Our target is a family 2 glycosyl transferase, with this sequence: MNILILAAGDYAAEQTERRFPIWMSEVDGVLVLERQIRALRKVGDARFIFAFRQADADAFFLADIVEQVAPGSKVITIRRETGGAACTALLAADAVDMDDELIVASATDQIDVDIADCIVRFRSRRADAGVLTFPSLHPRYSYVRIDAEGWVVESAEKRPISRAASAGLYWFARSQDFFDAASEMILKDAHVHGRFYICPALNELVLRHKRIDAIGIEQEQYHPLKSERGLTNLAGGTEAYA

And here is our starting design, a helical minibinder of 63 residues: SSYERMLRVALQGHARKYYLAGLITKDELFQKFLEMHEFYRDEVPDEVFQKMKEVLLEVFESV

In silico complex, binder last:
């Protein structure tokens, strides 16, 4: 299985004031990124791919860090701002085994569920893709609309077409299906406010008659790292910002 | 601290990849991480800066 962790996005103003990535914060004696890698490793034999800003990789020794936590991982460095998370993910295409499964995750979207159990369900339903969702209506999130059989039939960025917001974790039975969908979305110029997001690429899979499962998680299991409060919630009230 | 944890994990990763593989000497490992430590002189409080140096020396002695 390929696991692509996107960590080249924008930070909240408080976290980016000194260019310290929020996912480099220590929570309960470990880095948030370490915590995420340990949780995702439980899905089985996995190859990690990290997309970092070049400046962050240099300033915070990220190649050395991921070598310790995820030996044999690949690092893709991003020198210039991309056209969005989908564009950043496409830069990792050469590092991915296209015939294997793919998880696309964000270092700023921390999730407290058994991801291995989620993958087992996606496989057992013979899904081509999967997404984790949480209840929301806030315009800051991506949304999926789900039919009576539990299949995703539409996705939208920044527009609540349902109560099912994306938690920022996506699974694909074949990595090629994601890269084809993201490429087609970009070719169609299907951006939102000038940026190409991950979730709208799911519409290209729907058009190709692919099955996309959605697993709802509790709102309390989703920890968006947009502020210091996100770190506190991960730690259960422990000092999260050092 | 976050910087202390970062330094410890980075040093261990570099040692695994290069020092334990015989690609660099112990002195070369130490000099790399002395340079990394100095990068943070003006980026963190003095107490954190000194704790990071203690971690560096501790990990260096353990290899």
């Amino acid at each position: 299985m390929n696991i692509l962790i996107l960590a080249a996005g924008d930070y909240a103003a408080e976290q980016t004031e000194r260019r310290f990535p929020i996912w480099m914060s220590e929570v309960d004696g470990v880095l948030v990124l370490e915590r995420q890698i340990r949780a995702l490793r439980k899905v089985g034999d996995a190859r990690f791919i990290f997309a970092f800003r070049q400046a962050d990789a240099d300033a915070f020794f990220l190649a050395d860090i991921v070598e310790q936590v995820a030996p044999g991982s690949k690092v893709i460095t991003i020198r210039r701002e991309t056209g969005g998370a989908a564009c950043t993910a496409l830069l990792a295409a050469d590092a991915v085994d296209m015939d294997d499964e793919l998880i696309v995750a964000s270092a700023t979207d921390q999730i407290d569920v058994d991801i291995a159990d989620c993958i087992v369900r996606f496989r057992s339903r013979r899904a081509d893709a999967g997404v984790l969702t949480f209840p929301s209506l806030h315009p800051r999130y991506s949304y999926v609309r789900i039919d009576a059989e539990g299949w995703v039939v539409e996705s939208a960025e920044k527009r609540p077409i349902s109560r099912a917001a994306s938690a920022g974790l996506y699974w694909f039975a074949r990595s090629q299906d994601f890269f084809d969908a993201a490429s087609e979305m970009i070719l169609k110029d299907a951006h939102v406010h000038g940026r190409f997001y991950i979730c709208p690429a799911l519409n290209e899979l729907v058009l190709r008659h692919k099955r996309i499962d959605a697993i709802g998680i509790e709102q309390e299991q989703y920890h968006p790292l947009k502020s210091e409060r996100g770190l506190t919630n991960l730690a259960g009230g422990t000092e999260a910002y050092a | 601290s976050s910087y202390e944890r970062m330094l410890r994990v980075a040093l261990q990763g570099h040692a695994r990849k290069y020092y334990l593989a015989g690609l660099i000497t112990k002195d070369e490992l130490f000099q790399k991480f002395l340079e990394m430590h100095e990068f943070y002189r003006d980026e963190v409080p003095d107490e954190v800066f000194q704790k990071m140096k203690e971690v560096l020396l501790e990990v260096f002695e353990s290899v």

Let's look at where they meet. The target offers a hydrophobic patch made of F20, M24, L31, F60, F61 and I65, bordered by polar residues such as E26, E34, D64, E67 and Q68. The binder lays its first helix across this surface, with its M6 in the middle, while its second helix covers the target's loop around F61.

Every structure and effect I describe comes from a prediction model, and none has been measured. All mutations are in the binder, and each mutant is built from and compared with the best design so far, which I call the current lead.

We begin with A10L and K32R. After these mutations, the predicted affinity for the target is lower. The binder's A10 sits against the target's I65, and its K32 only grazes the target's D64. Leucine may be too bulky for the alanine's place, but the mutant has no reliable pose in which to check that.

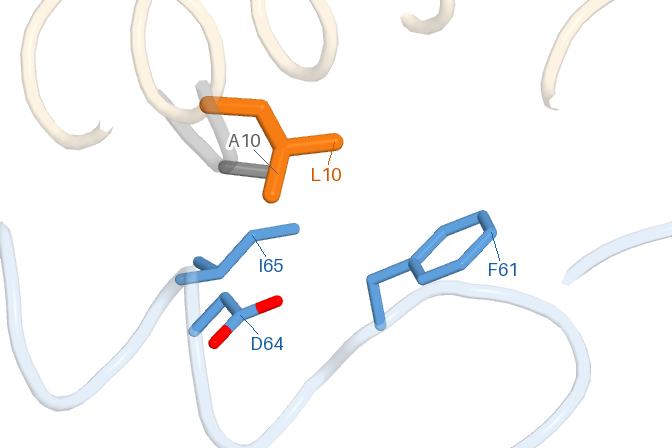
A10L beside target residues F61, D64 and I65, with the old side chain in gray, the new one in orange and the target's residues in blue. Here and below, any dashes link polar atoms that lie close in one sampled model; the text counts only contacts that most of the models share.

Adding F33D to the binder should make predicted binding much weaker. The phenylalanine hardly reaches the target's D64, yet without it the binder cannot be placed with confidence. Perhaps the ring supports the binder's own fold, or perhaps an aspartate is repelled by that nearby acid.

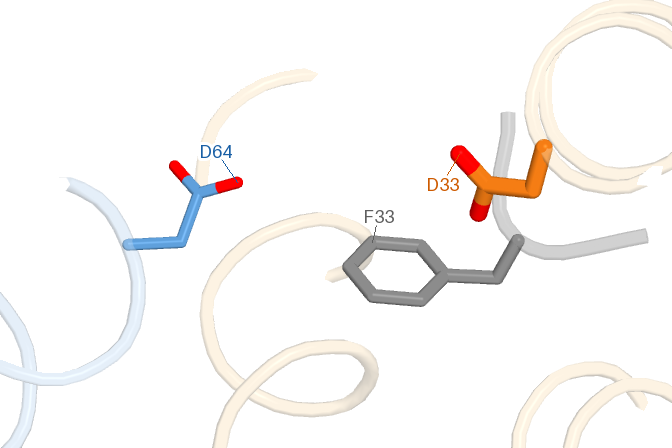
F33D, shown with the target's D64.

Y40F is predicted to improve binding. The tyrosine hydrogen-bonds to the backbone of the target's A59 and leans on its F60 and F61, whereas phenylalanine keeps only the F61 contact. Elsewhere, the binder's M6 trades the target's F61 for L31, and the binder's R16 reaches the target's P71. This mutation comes alone, so it earns the credit. My inference is that the hydroxyl is a poor bargain in such oily surroundings, even with a hydrogen bond. This mutant becomes the current lead.

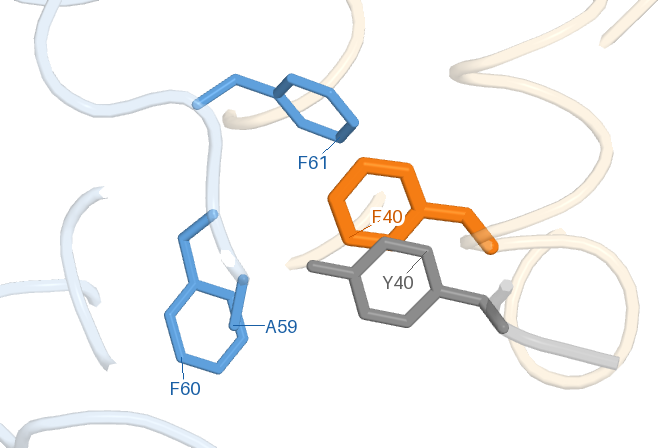
Y40F next to the target's A59, F60 and F61.

After Y3E and G13T, the computed affinity is much lower. The binder's Y3 rests on the target's F20, and its G13 lies just within reach of the target's D64, E67 and Q68. We are putting a charge beside an aromatic ring and a branched side chain where there was none. Either could explain why no convincing pose emerges.

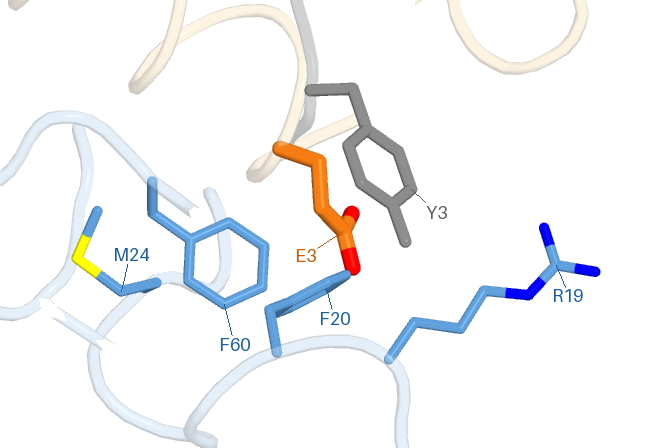
Y3E with the target's R19, F20, M24 and F60, the mutant laid onto the earlier design's pose.

Adding V9A and R16Q is expected to weaken binding. Alanine still touches the target's Q68 but loses valine's contact with I65. Glutamine gives up arginine's hydrogen bond to the target's Q68 and its contact with P71. The pose shifts, and the binder's S2 leaves the target's F20. Both new side chains may simply be too short.

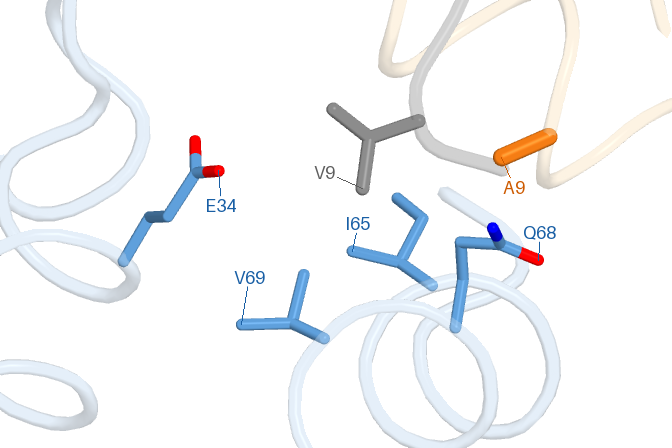
V9A among the target's E34, I65, Q68 and V69.

V9L with H37F is predicted to improve binding a great deal. Where valine meets the target's I65 and Q68, leucine meets L31, I65 and V69, an entirely hydrophobic set. Neither histidine nor phenylalanine at binder position 37 holds a lasting contact with the target. Better filling of the patch is the tempting explanation, though F37 could be helping within the binder. We carry both mutations forward.

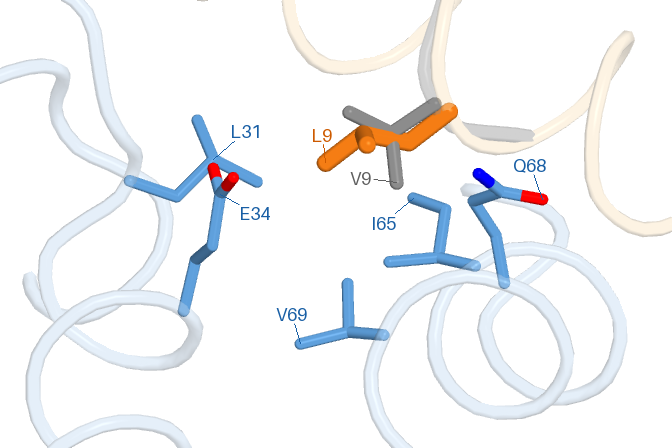
V9L among the target's L31, E34, I65, Q68 and V69.

After Y3W and Q12R, the expected affinity drops sharply. In the current lead, Y3 lies against the target's F20 and Q12 against the target's Q68. Both replacements are larger and might be hard to accommodate, but the mutant's placement is too uncertain to tell.

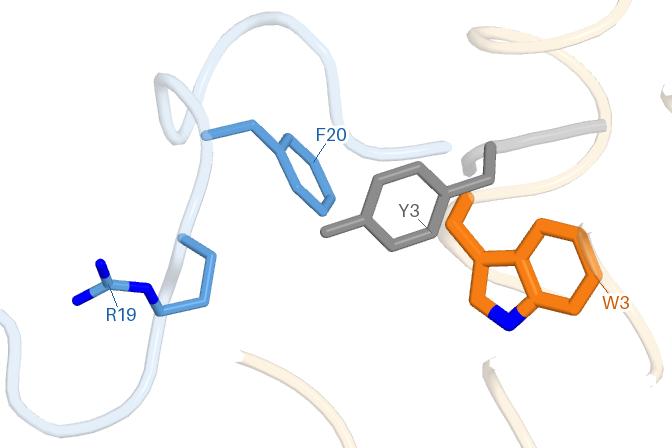
Y3W beside the target's R19 and F20.

Introducing F39K and E43Q is expected to loosen binding. The binder's F39 covers the target's A59 and F61, and lysine retains only F61. The binder's E43 forms a salt bridge with the target's R19, which neutral glutamine merely brushes. Losing that charge pair is a plausible cost, even though the binder's F40 picks up the target's F60.

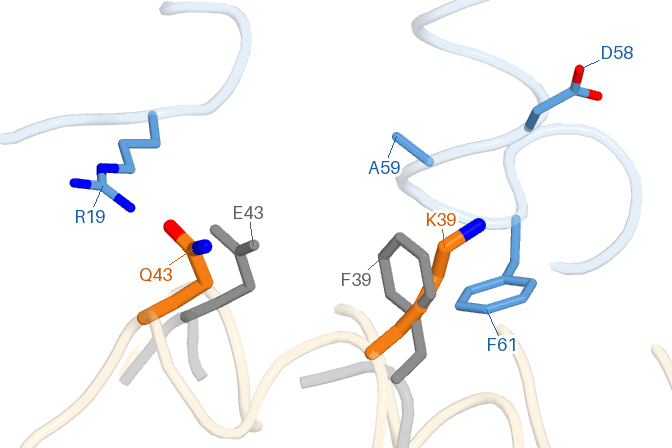
F39K and E43Q with the target's R19, D58, A59 and F61.

Y19F with F39K is predicted to impair binding severely. This time the lysine keeps no stable hold on the target, and the binder's K17 comes away from the target's E67. Binder position 19 makes no consistent contact before or after, so the contacts leave its part unexplained.

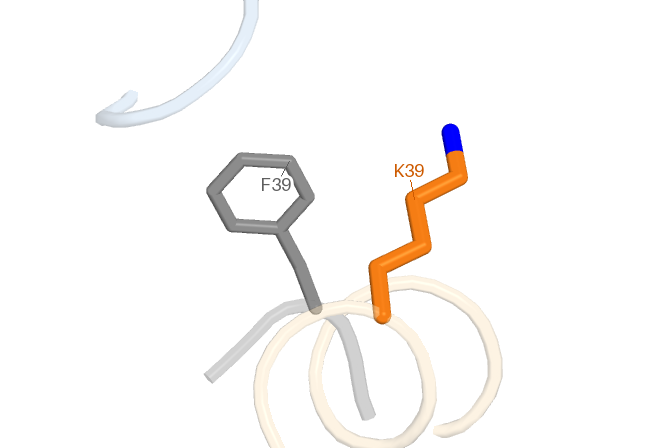
F39K, with the old binder laid onto the new pose and no target residue near enough to draw.

After G13K and R16V, the modelled affinity is far lower, and there is no dependable pose. The binder's R16 stretches along the target's E67 and P71 and hydrogen-bonds to Q68, which short, nonpolar valine is unlikely to imitate. Lysine might seem suited to the acidic target residues near the binder's G13, but there may be little room for it.

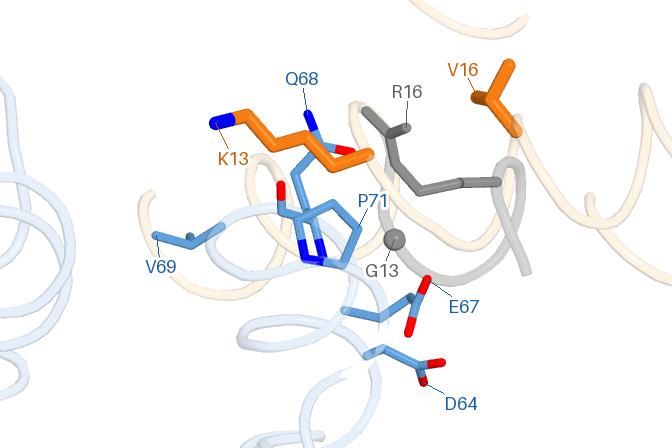
R16V and G13K with the target's D64, E67, Q68, V69 and P71, the mutant laid onto the earlier design's pose.

Adding Y3A and H14N is expected to make binding much weaker. Alanine removes the ring that meets the target's F20. The binder's H14 both presses against the target's D64 and hydrogen-bonds to it, and asparagine may not reproduce that geometry. With the complex poorly defined, we cannot divide the blame.

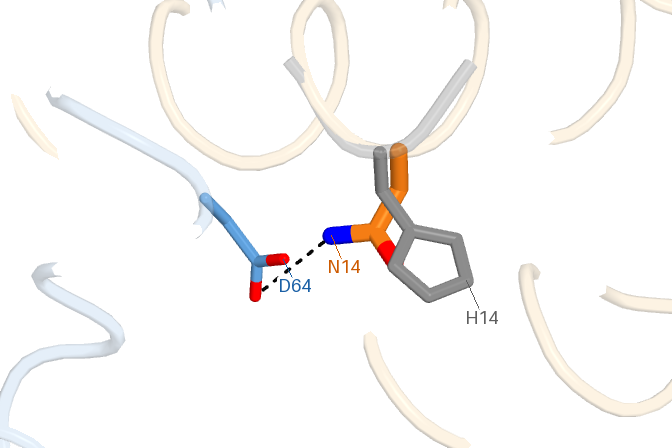
H14N beside the target's D64.

Y3F together with F39K does considerable harm to modelled binding. Yet phenylalanine still meets the target's F20, as tyrosine does. The lysine loses the target's A59, but keeps F61 and adds a hydrogen bond to the backbone of D58. These contacts don't account for so large a loss.

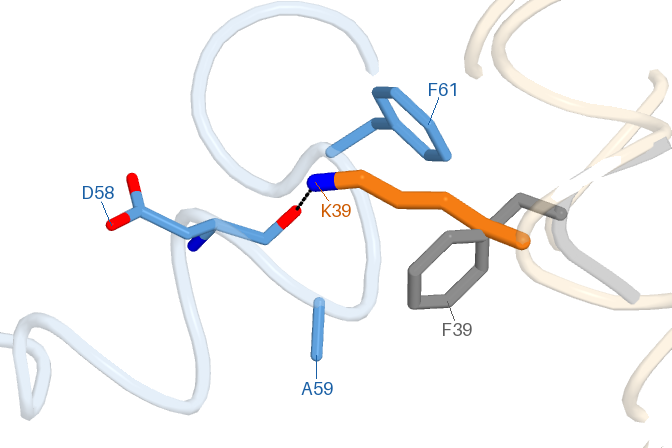
F39K with the target's D58, A59 and F61.

After S2D and A10S, the predicted affinity falls steeply, and the binder finds no clear position. Its S2 touches the target's F20 and hydrogen-bonds to the backbone of E26, so aspartate would bring one acid close to another. Its A10 skims the target's F61, D64 and I65, where a hydroxyl might be awkward to bury.

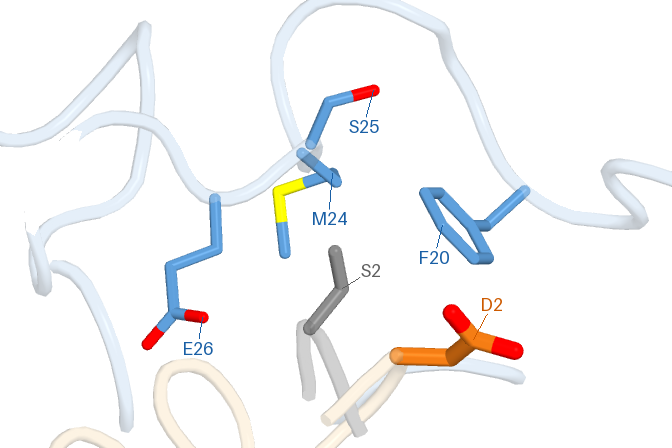
S2D with the target's F20, M24, S25 and E26, the mutant laid onto the earlier design's pose.

Adding F39K and E54D is expected to make binding tighter. Lysine keeps the target's F61 and lets go of A59, while binder position 54, on the third helix, has no persistent contact in either form. The binder's A10 regains the target's I65, and its F40 regains the target's F60. This mutant becomes the current lead, with both mutations. Notice that F39K fares worse with its other partners on the very same background, so we can only credit the pair, and the contacts don't reveal what D54 contributes.

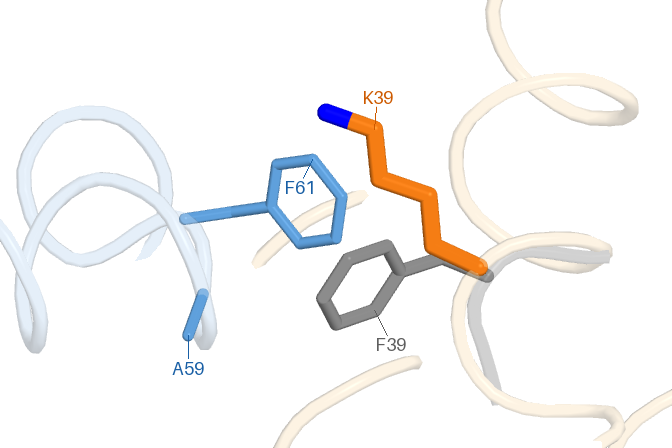
F39K next to the target's A59 and F61.

L9Y with R16N is predicted to impair binding. Tyrosine keeps leucine's partners, adds the target's Q68 and hydrogen-bonds to its E34. Meanwhile, the binder's R5 loses its salt bridge to that same E34 and pairs with the target's E26. Asparagine preserves arginine's hydrogen bond to the target's Q68, but not the packing along E67 and P71. So a residue can gain contacts while the design as a whole loses ground.

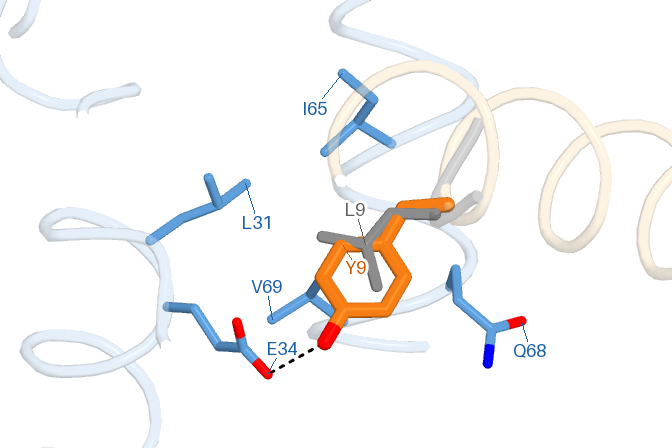
L9Y among the target's L31, E34, I65, Q68 and V69.

After M6W and E43H, the computed affinity is much lower. Methionine nestles among the target's F20, M24, L31, F60 and I65. Tryptophan loses L31 from that set, though it hydrogen-bonds to the backbone of F60. Histidine touches the target's R19 without the salt bridge, and the binder's S2 and Q12 lose contacts too. I suspect that a rigid ring fits less well than flexible methionine, that the charge pair matters, or both.

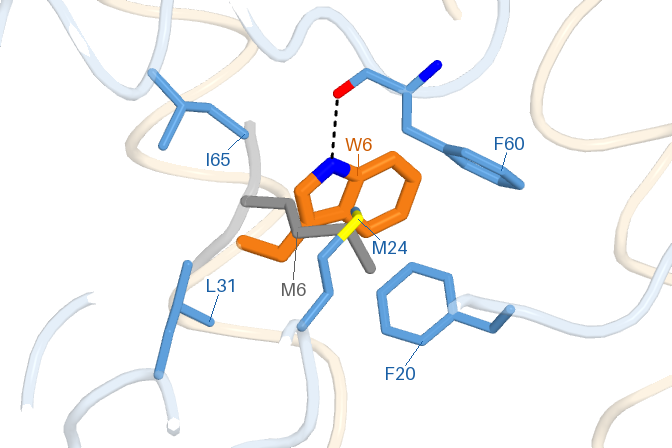
M6W among the target's F20, M24, L31, F60 and I65.

Putting R16Y and F40Y into the binder is expected to weaken binding greatly. The new Y16 holds none of arginine's contacts with the target's E67, Q68 and P71. The restored Y40 touches the target's F61, but loses F60 and does not recover its original hydrogen bond. That agrees with what we have seen at both positions.

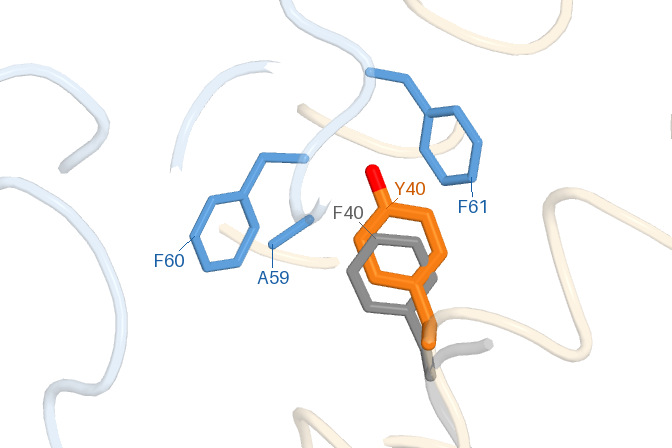
F40Y beside the target's A59, F60 and F61.

S1A with R16A is predicted to impair binding badly. Binder position 1 scarcely touches the target's E26 either way, whereas A16 abandons the target's E67, Q68 and P71. The binder's S2 also slips off the target's F20 and E26. The missing arginine looks the likelier cause, although this pair cannot prove it.

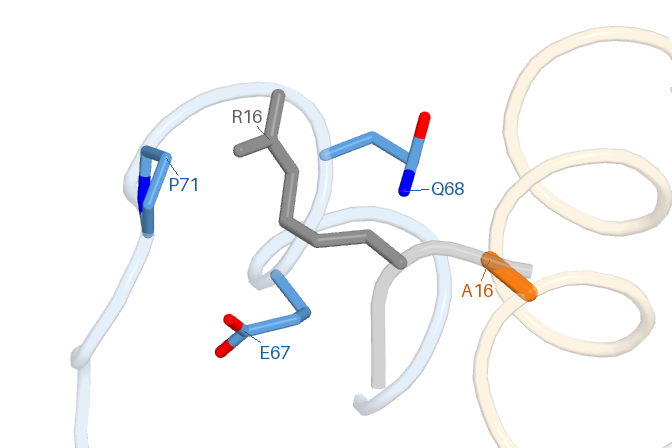
R16A with the target's E67, Q68 and P71.

The best design overall therefore carries V9L, H37F, F39K, Y40F and E54D, and it is predicted to bind far better than the start, with a confidently modelled interface.

Here is its sequence: SSYERMLRLALQGHARKYYLAGLITKDELFQKFLEMFEKFRDEVPDEVFQKMKDVLLEVFESV

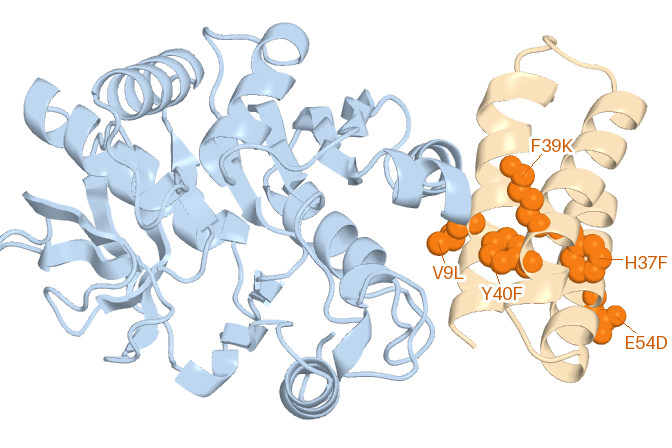
The whole final complex, with the target in pale blue, the binder in pale orange and the side chains that differ from the start as orange spheres.

So what does this target want from a binder? The predictions favor a hydrophobic center with side chains of the appropriate size. That means flexible methionine at binder position 6, leucine at 9 reaching the target's L31, I65 and V69, and phenylalanine at 40 against the target's F60 and F61. Only the choice at 40 is isolated by a single mutation, and the others are inferred from pairs.

Around that center, they favor keeping the binder's S2 and Y3 by the target's F20, and its H14 on the target's D64. They favor a long arginine at 16, lying along the target's E67, Q68 and P71, and complementary charges, with the binder's R5 facing the target's E34 and its E43 facing the target's R19. Lysine at binder position 39 is favored only in the company of D54.

And they argue for avoiding bulkier or more polar residues at binder positions 10 and 13, large rings at 6 and 9, and acids at 2 and 3. They also warn against an acid in place of the binder's F33, however little of the target that residue seems to touch.